Redesigning a minibinder for ribosomal protein L14

The target is ribosomal protein L14 from Phaeophyceae: MIQAQTLLKVVDNSGAKLVRCIKIKKGKSSAGVGDIVLVSVKALRPRYGRRVRLKMNKSEVHQGVVVQTRKLHRSKSGVGSCFGCNSVVLITPQEKPLGTRISATLPARLRGLKWAKLIAMARKTV

The starting binder is: SDEEEDRLHEAVGRRFIAALRRGKRGPSESERALARELADKYRAKGYSEESIEKNVQIYREIANQ

Here is the predicted structure of the unmutated complex.
Amino acid sequence: MIQAQTLLKVVDNSGAKLVRCIKIKKGKSSAGVGDIVLVSVKALRPRYGRRVRLKMNKSEVHQGVVVQTRKLHRSKSGVGSCFGCNSVVLITPQEKPLGTRISATLPARLRGLKWAKLIAMARKTV
Amino acid sequence: SDEEEDRLHEAVGRRFIAALRRGKRGPSESERALARELADKYRAKGYSEESIEKNVQIYREIANQ
Repeated sequence: MIQAQTLLKVVDNSGAKLVRCIKIKKGKSSAGVGDIVLVSVKALRPRYGRRVRLKMNKSEVHQGVVVQTRKLHRSKSGVGSCFGCNSVVLITPQEKPLGTRISATLPARLRGLKWAKLIAMARKTV
Repeated sequence: SDEEEDRLHEAVGRRFIAALRRGKRGPSESERALARELADKYRAKGYSEESIEKNVQIYREIANQ
């Protein structure tokens, strides 16, 4: 579950790399997949290539949709492995995606929620 | 610092929740005063006017939920 102060990986091409959850929309104490959160940008992706679509700056505030949450289960191996990352896709206040492409595999249940457009932007779903 | 920045954003979030509850009857002077105060705080931190406008607009949209 995502709480305030949780760091989230941005998995779209909006320009942000890492954001921190400031507030969870609708007064919830934690956020799951499909929930909207308010975030602040903590790190930017490098501007390699020609796809600079948005000017994104550190310390900007945005809304995002949680698309992945980290499982609490521990790996039995001694190697540090991630069962998943807490991941977000940035949206406008009108609930439209900021980017045009999503690089992560998204849970298919987002299609049954109002986020079918995010599913269409992702290359893979599960 | 990142902590100071987060404290600013958190304080703003709490104030917008309070303003949203009062603003259910329409726009309020405290909401306008808060937006002005936020812009000034961001300006003092060296934010660009574009980033300030983006942040203030986000808080306005949230207040209208």

Every structure and binding outcome here comes from computation, and none from experiment.

Does predicted binding get better or worse with E5N+K54Q? Binder E5 forms a salt bridge with target K42 and hydrogen-bonds to S59, while binder K54 pairs with target E60 and bonds to the K55 backbone.

Result: Worse, by prediction. The variant finds no reliable pose, perhaps because two salt bridges disappear at once. The starting design remains the incumbent, the best so far.

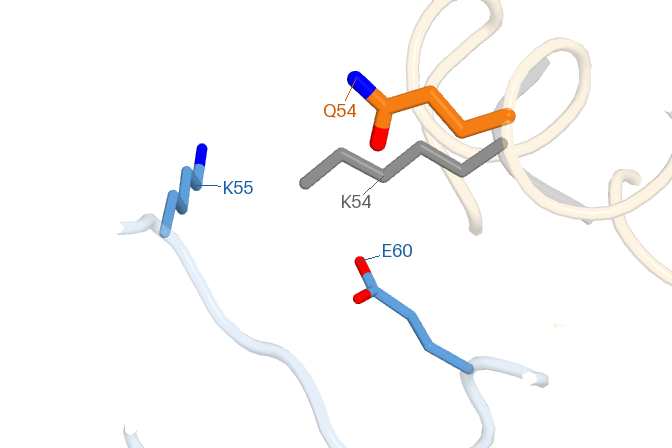
K54Q overlaid on the earlier pose near target K55 and E60, with the old side chain gray, the new one orange and target residues blue. In every panel, a dashed line is a polar contact in that particular model; only those that persist from model to model count as bonds in the text.

How does predicted affinity respond to D6G+Y47M? D6, in the binder's first helix, pairs with target R20 and K42, and loop residue Y47 hydrogen-bonds to target S59.

Result: Predicted affinity rises, and both changes are kept. G6 only grazes target Q5 and I22, and M47 rests against S59. Binder E61 and Q65 gain hydrogen bonds to target Q94 and Q63, so a better overall fit may outweigh the lost salt bridges.

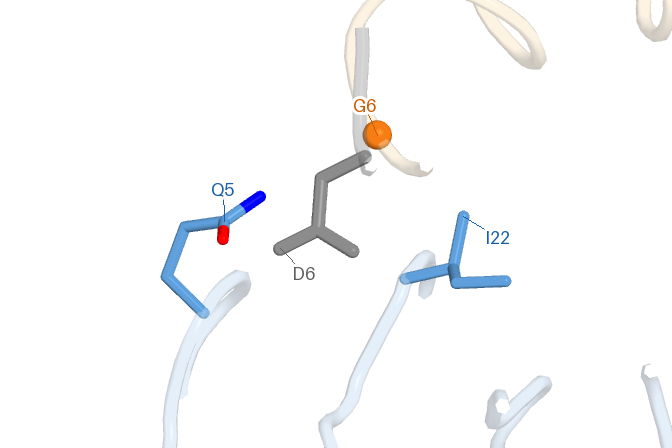
D6G in the new pose, near target Q5 and I22.

What does E5D+S51P do to the modelled interaction? E5 now engages target S40, K42 and S59, and S51, in the third helix, hydrogen-bonds to target E60.

Result: The modelled interaction is about the same, so the incumbent stays. The shorter D5 loses S59 but keeps S40 and the K42 salt bridge, which may suffice. P51 lies against target N57.

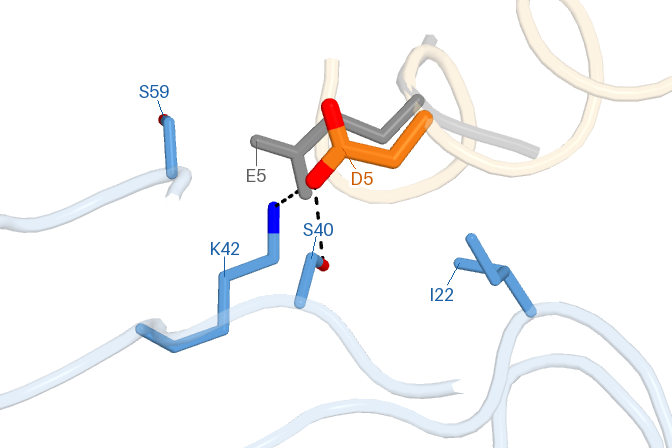
E5D beside target I22, S40, K42 and S59.

Is D2A+Q65M favourable for predicted binding? D2 pairs with target R20 and K42, and the terminal Q65 hydrogen-bonds to target K25, Q63 and the P93 backbone.

Result: No, it is predicted to be unfavourable. A2 merely touches R20, and M65 touches P93. Nonpolar side chains give up polar bonds at both ends of the binder, and either loss could be responsible.

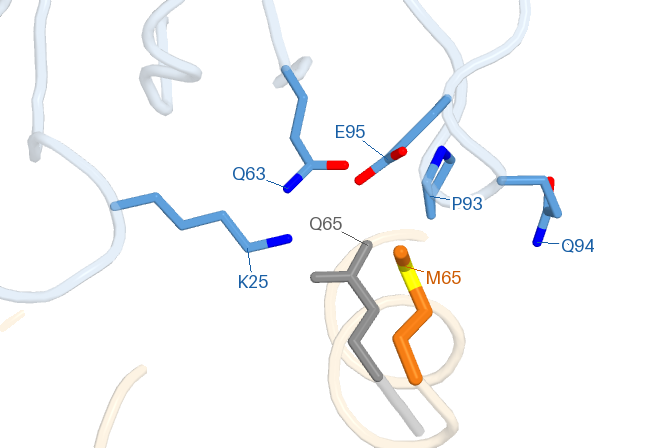
Q65M near target K25, Q63 and P93.

Is E3N+E5Y expected to be a better, worse or equivalent binder? E3 brushes target Q5, while E5 holds target S40, K42 and S59.

Result: Roughly equivalent in the model, and not kept. N3 sits against Q5, and Y5 covers target I22, S40 and S59 while still hydrogen-bonding to S59. The ring's packing may compensate for the missing salt bridge.

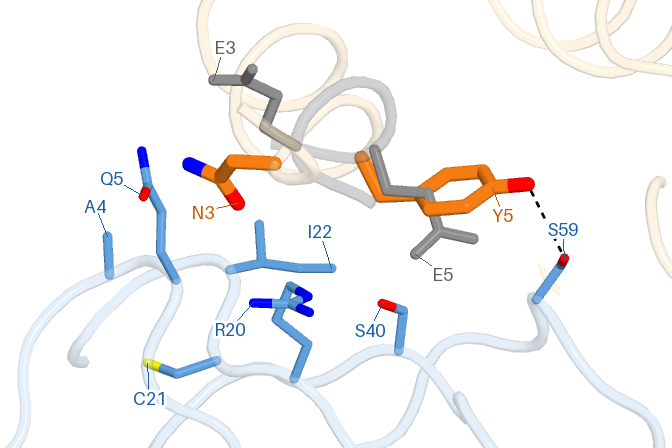
E3N+E5Y near target Q5, I22, S40 and S59.

Is the effect of E5A+S51K on computed affinity enhancing, neutral or detrimental? E5 bonds to target S40, K42 and S59, and S51 to target E60.

Result: Strongly detrimental to computed affinity, with no dependable pose. Alanine offers neither aspartate's charge nor tyrosine's surface, though K51 could share the blame.

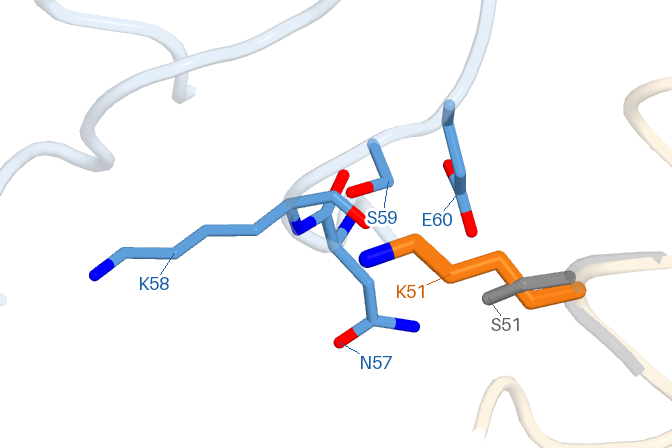
S51K overlaid on the earlier pose, near target N57, S59 and E60.

Would D2E+S51K make predicted binding better or worse? D2 pairs with target R20 and K42, and S51 bonds to target E60.

Result: Worse, the prediction says. The pose shifts, E2 pairs with target K58 instead, and K51 bonds to target E60, N57 and the K55 backbone. Binder H9 leaves target I22 and K23, so the new bonds may come at the expense of packing. That K51 allows a pose here casts more suspicion on E5A in the previous variant.

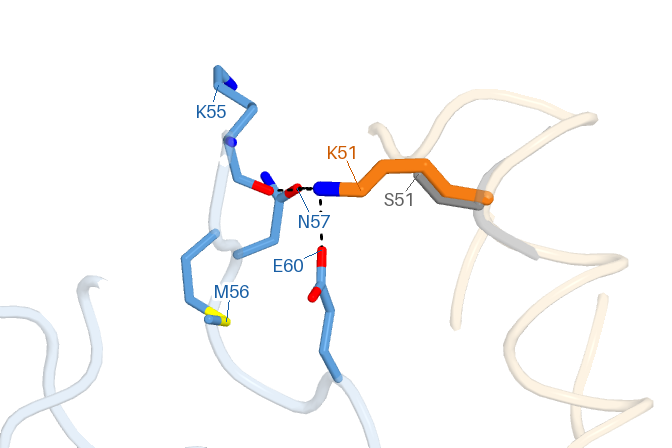
S51K in the new pose, near target K55, N57 and E60.

What happens to predicted affinity with N55R+E61D? In the third helix, N55 hydrogen-bonds to the backbone of target S59 and V61, and E61 contacts target P93 and Q94.

Result: Predicted affinity falls. In a different pose, R55 reaches target L54, K55 and E60, and D61 keeps only P93. A new salt bridge with E60 seems a poor substitute for the lost hydrogen bonds.

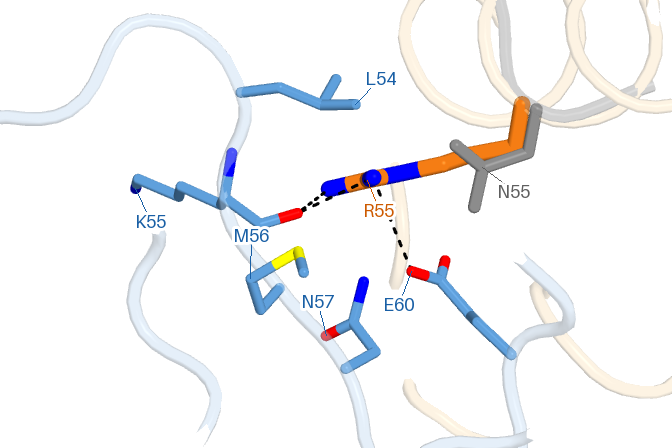
N55R in the new pose, near target L54, K55 and E60.

How does D2E+E5R alter the modelled interaction? Both D2 and E5 form salt bridges with target K42, and D2 also pairs with R20.

Result: The modelled interaction is greatly diminished, and no convincing pose emerges. D2E was in a milder loss earlier, which points toward R5, a positive charge placed by the target's K42.

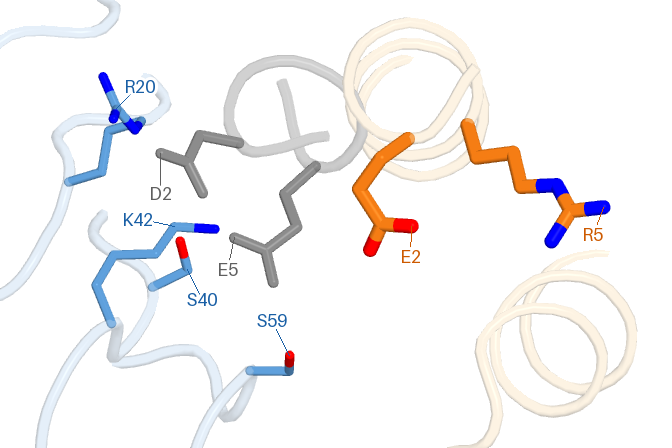
D2E+E5R overlaid on the earlier pose, near target R20 and K42.

Does A18S+N55L favour predicted binding? A18 has no lasting target contact, while N55 bonds to the backbone of target S59 and V61.

Result: No, the prediction is very unfavourable, with no settled pose. Leucine's side chain cannot hydrogen-bond. Both replacements of N55 accompany losses, suggesting its small amide suits this strand, though neither is tested alone.

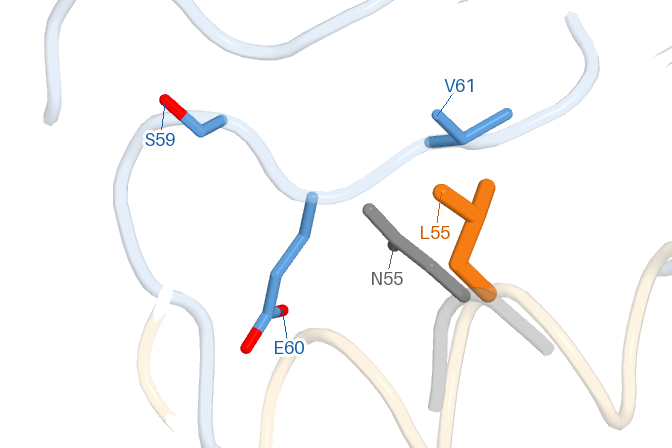
N55L overlaid on the earlier pose, near target S59, E60 and V61.

Does I58R+I62F give a better, worse or equivalent binder in the model? In the third helix, I58 lies against target V61 and P93, and I62 just reaches target L38 and Q63.

Result: A better predicted binder, and the new incumbent. R58 keeps both contacts, while F62 spreads over target K23, K25, L38 and Q63, plausibly filling space that isoleucine left empty. The pose also shifts, bringing binder E3 to target R20 and binder R7 to target Q5, so the credit cannot be assigned to one change.

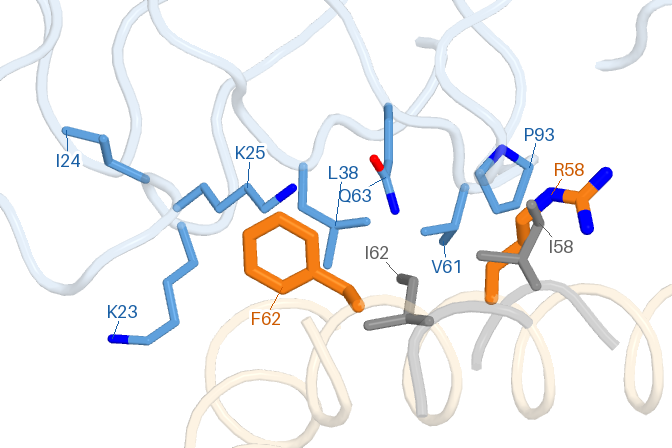
I58R+I62F near target K23, K25, L38, V61, Q63 and P93.

Is G6D+H9R enhancing, neutral or detrimental for computed affinity? G6 only skims target R20 and K42, and H9 now has no stable contact.

Result: Highly detrimental in the computation, with no reliable pose. Restoring aspartate might seem ideal beside two positive residues, but the current pose may leave no room for it. R9 could also be at fault.

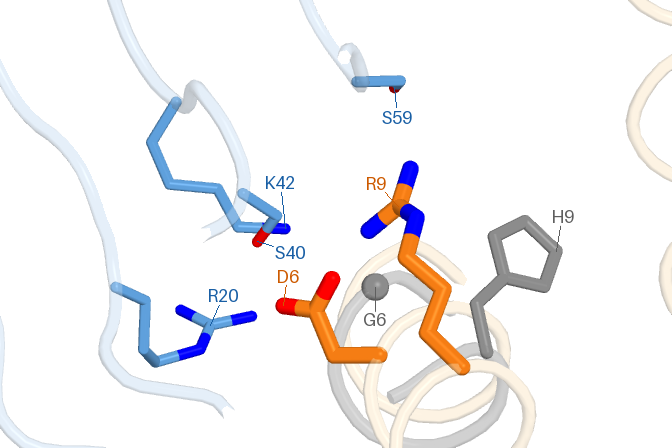
G6D+H9R overlaid on the earlier pose, near target R20 and K42.

Is predicted binding better or worse with R7Y+I17E? In the first helix, R7 hydrogen-bonds to target Q5 and lies against R20 despite their like charges, and I17 rests on target K23.

Result: Much worse, by prediction, and no pose is well defined. Losing R7's hydrogen bond or I17's nonpolar packing could each contribute.

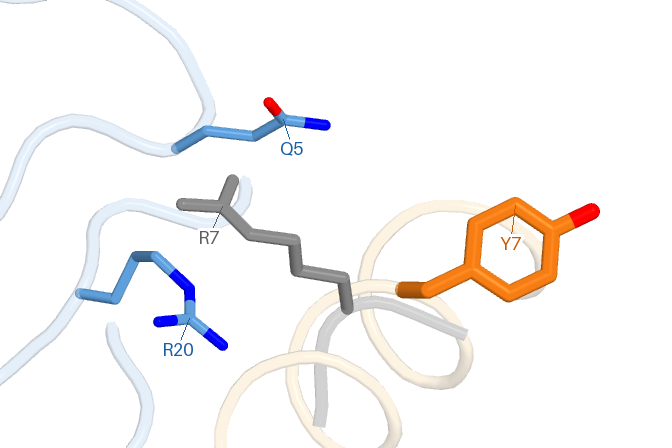
R7Y overlaid on the earlier pose, near target Q5 and R20.

How does H9R+E31A change predicted affinity? Neither H9 nor E31, which is in the second helix, consistently touches the target.

Result: Predicted affinity rises sharply, and both changes join the incumbent. R9 sits near the like-charged target K42, and A31 makes no lasting contact, so the contacts do not explain the gain. It does make G6D the likelier culprit in G6D+H9R.

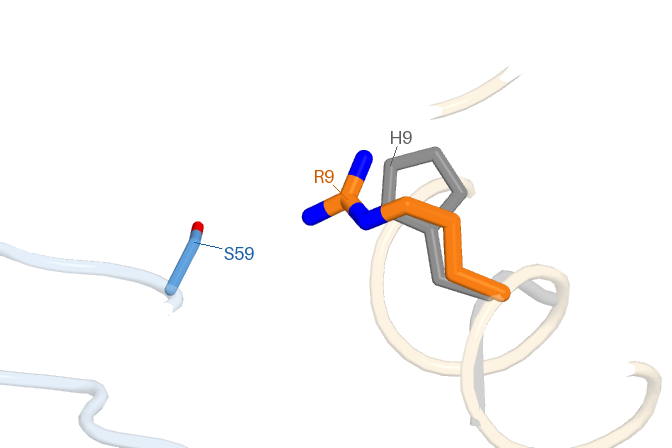
H9R near target S59.

What is the effect of E3W+E10A on the modelled interaction? E3 pairs with target R20, while E10 pairs with both R20 and K42, hydrogen-bonds to S40 and touches I22.

Result: The modelled interaction is severely diminished, leaving no trustworthy pose. The likely reason is that this positive patch loses both acidic partners.

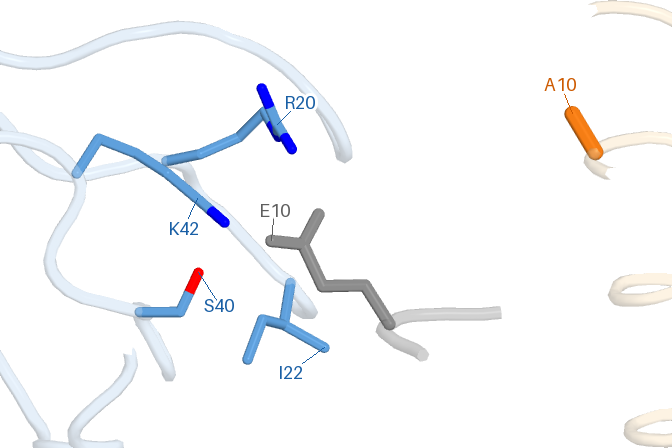
E10A overlaid on the earlier pose, near target R20, I22, S40 and K42.

Is Y59D+F62L a favourable pair for predicted binding? Y59 covers target I22, L38 and V61, and F62 covers target K23, I24, K25, L38 and Q63.

Result: No, it is predicted to be highly unfavourable, without a credible pose. Aspartate would put a charge against hydrophobic residues, and leucine offers less surface than phenylalanine.

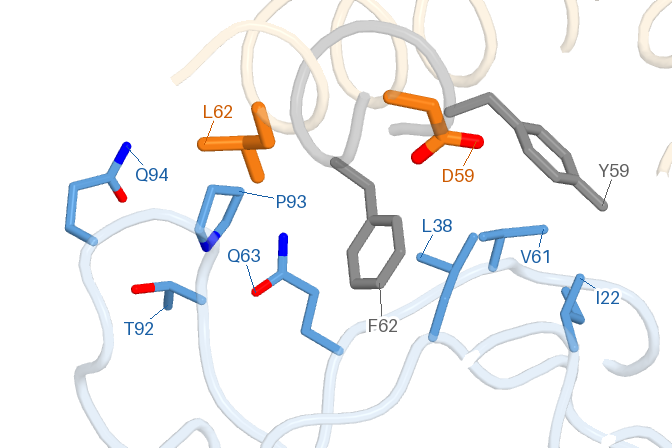
Y59D+F62L overlaid on the earlier pose, near target I22, L38, V61 and Q63.

Is R7Q+F62Y a better, worse or equivalent predicted binder? R7 contacts target Q5 and R20, and F62 spans target K23 to K25, L38 and Q63.

Result: A far worse predicted binder. Q7 only grazes target K42, Y62 keeps just L38 and Q63, and binder N55 loses its bond to the target S59 backbone. The added hydroxyl may fit poorly, though losing R7 could matter as much.

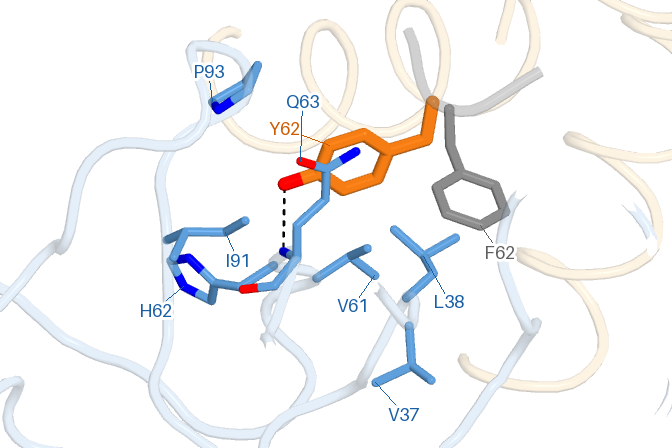
F62Y near target L38, V61 and Q63.

The best design overall carries D6G+H9R+E31A+Y47M+I58R+I62F and is predicted to bind far better than the start: SDEEEGRLREAVGRRFIAALRRGKRGPSESARALARELADKYRAKGMSEESIEKNVQRYREFANQ

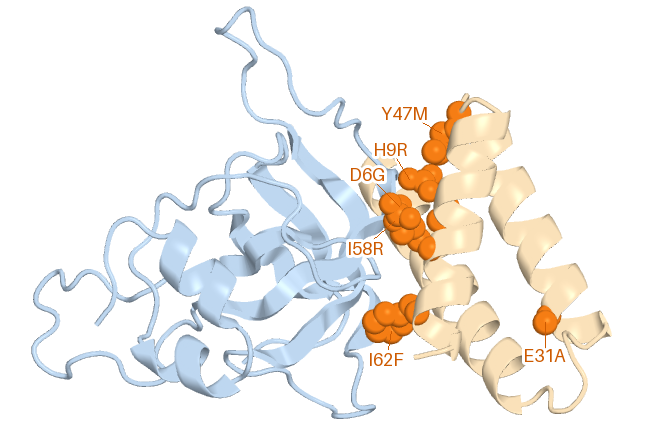
The final complex, with the target pale blue, the binder pale orange and the changed side chains as orange spheres.

The predictions favour a binder that covers the target's hydrophobic strand surface, around I22, L38 and V61, with aromatic side chains: tyrosine at binder position 59 and phenylalanine at 62. They favour acids at 3 and especially the well-connected 10, facing target R20 and K42. Polar contacts complete the interface, with binder N55 bonding to the backbone of target S59 and V61, binder Q65 to target Q63 and P93, and binder R7 to target Q5. Glycine at 6 and the R9 and A31 pair are also favoured, for reasons the contacts leave unclear.

The predictions argue against stripping those acids, replacing N55 or R7, putting a charge at 59, or exchanging F62 for leucine or tyrosine. In the earlier pose, position 5 accepts aspartate or tyrosine, while variants with asparagine, alanine or arginine there lose ground. A new salt bridge does not guarantee a predicted gain, particularly when the pose moves. Because the changes all come in pairs, each single-position preference remains an inference.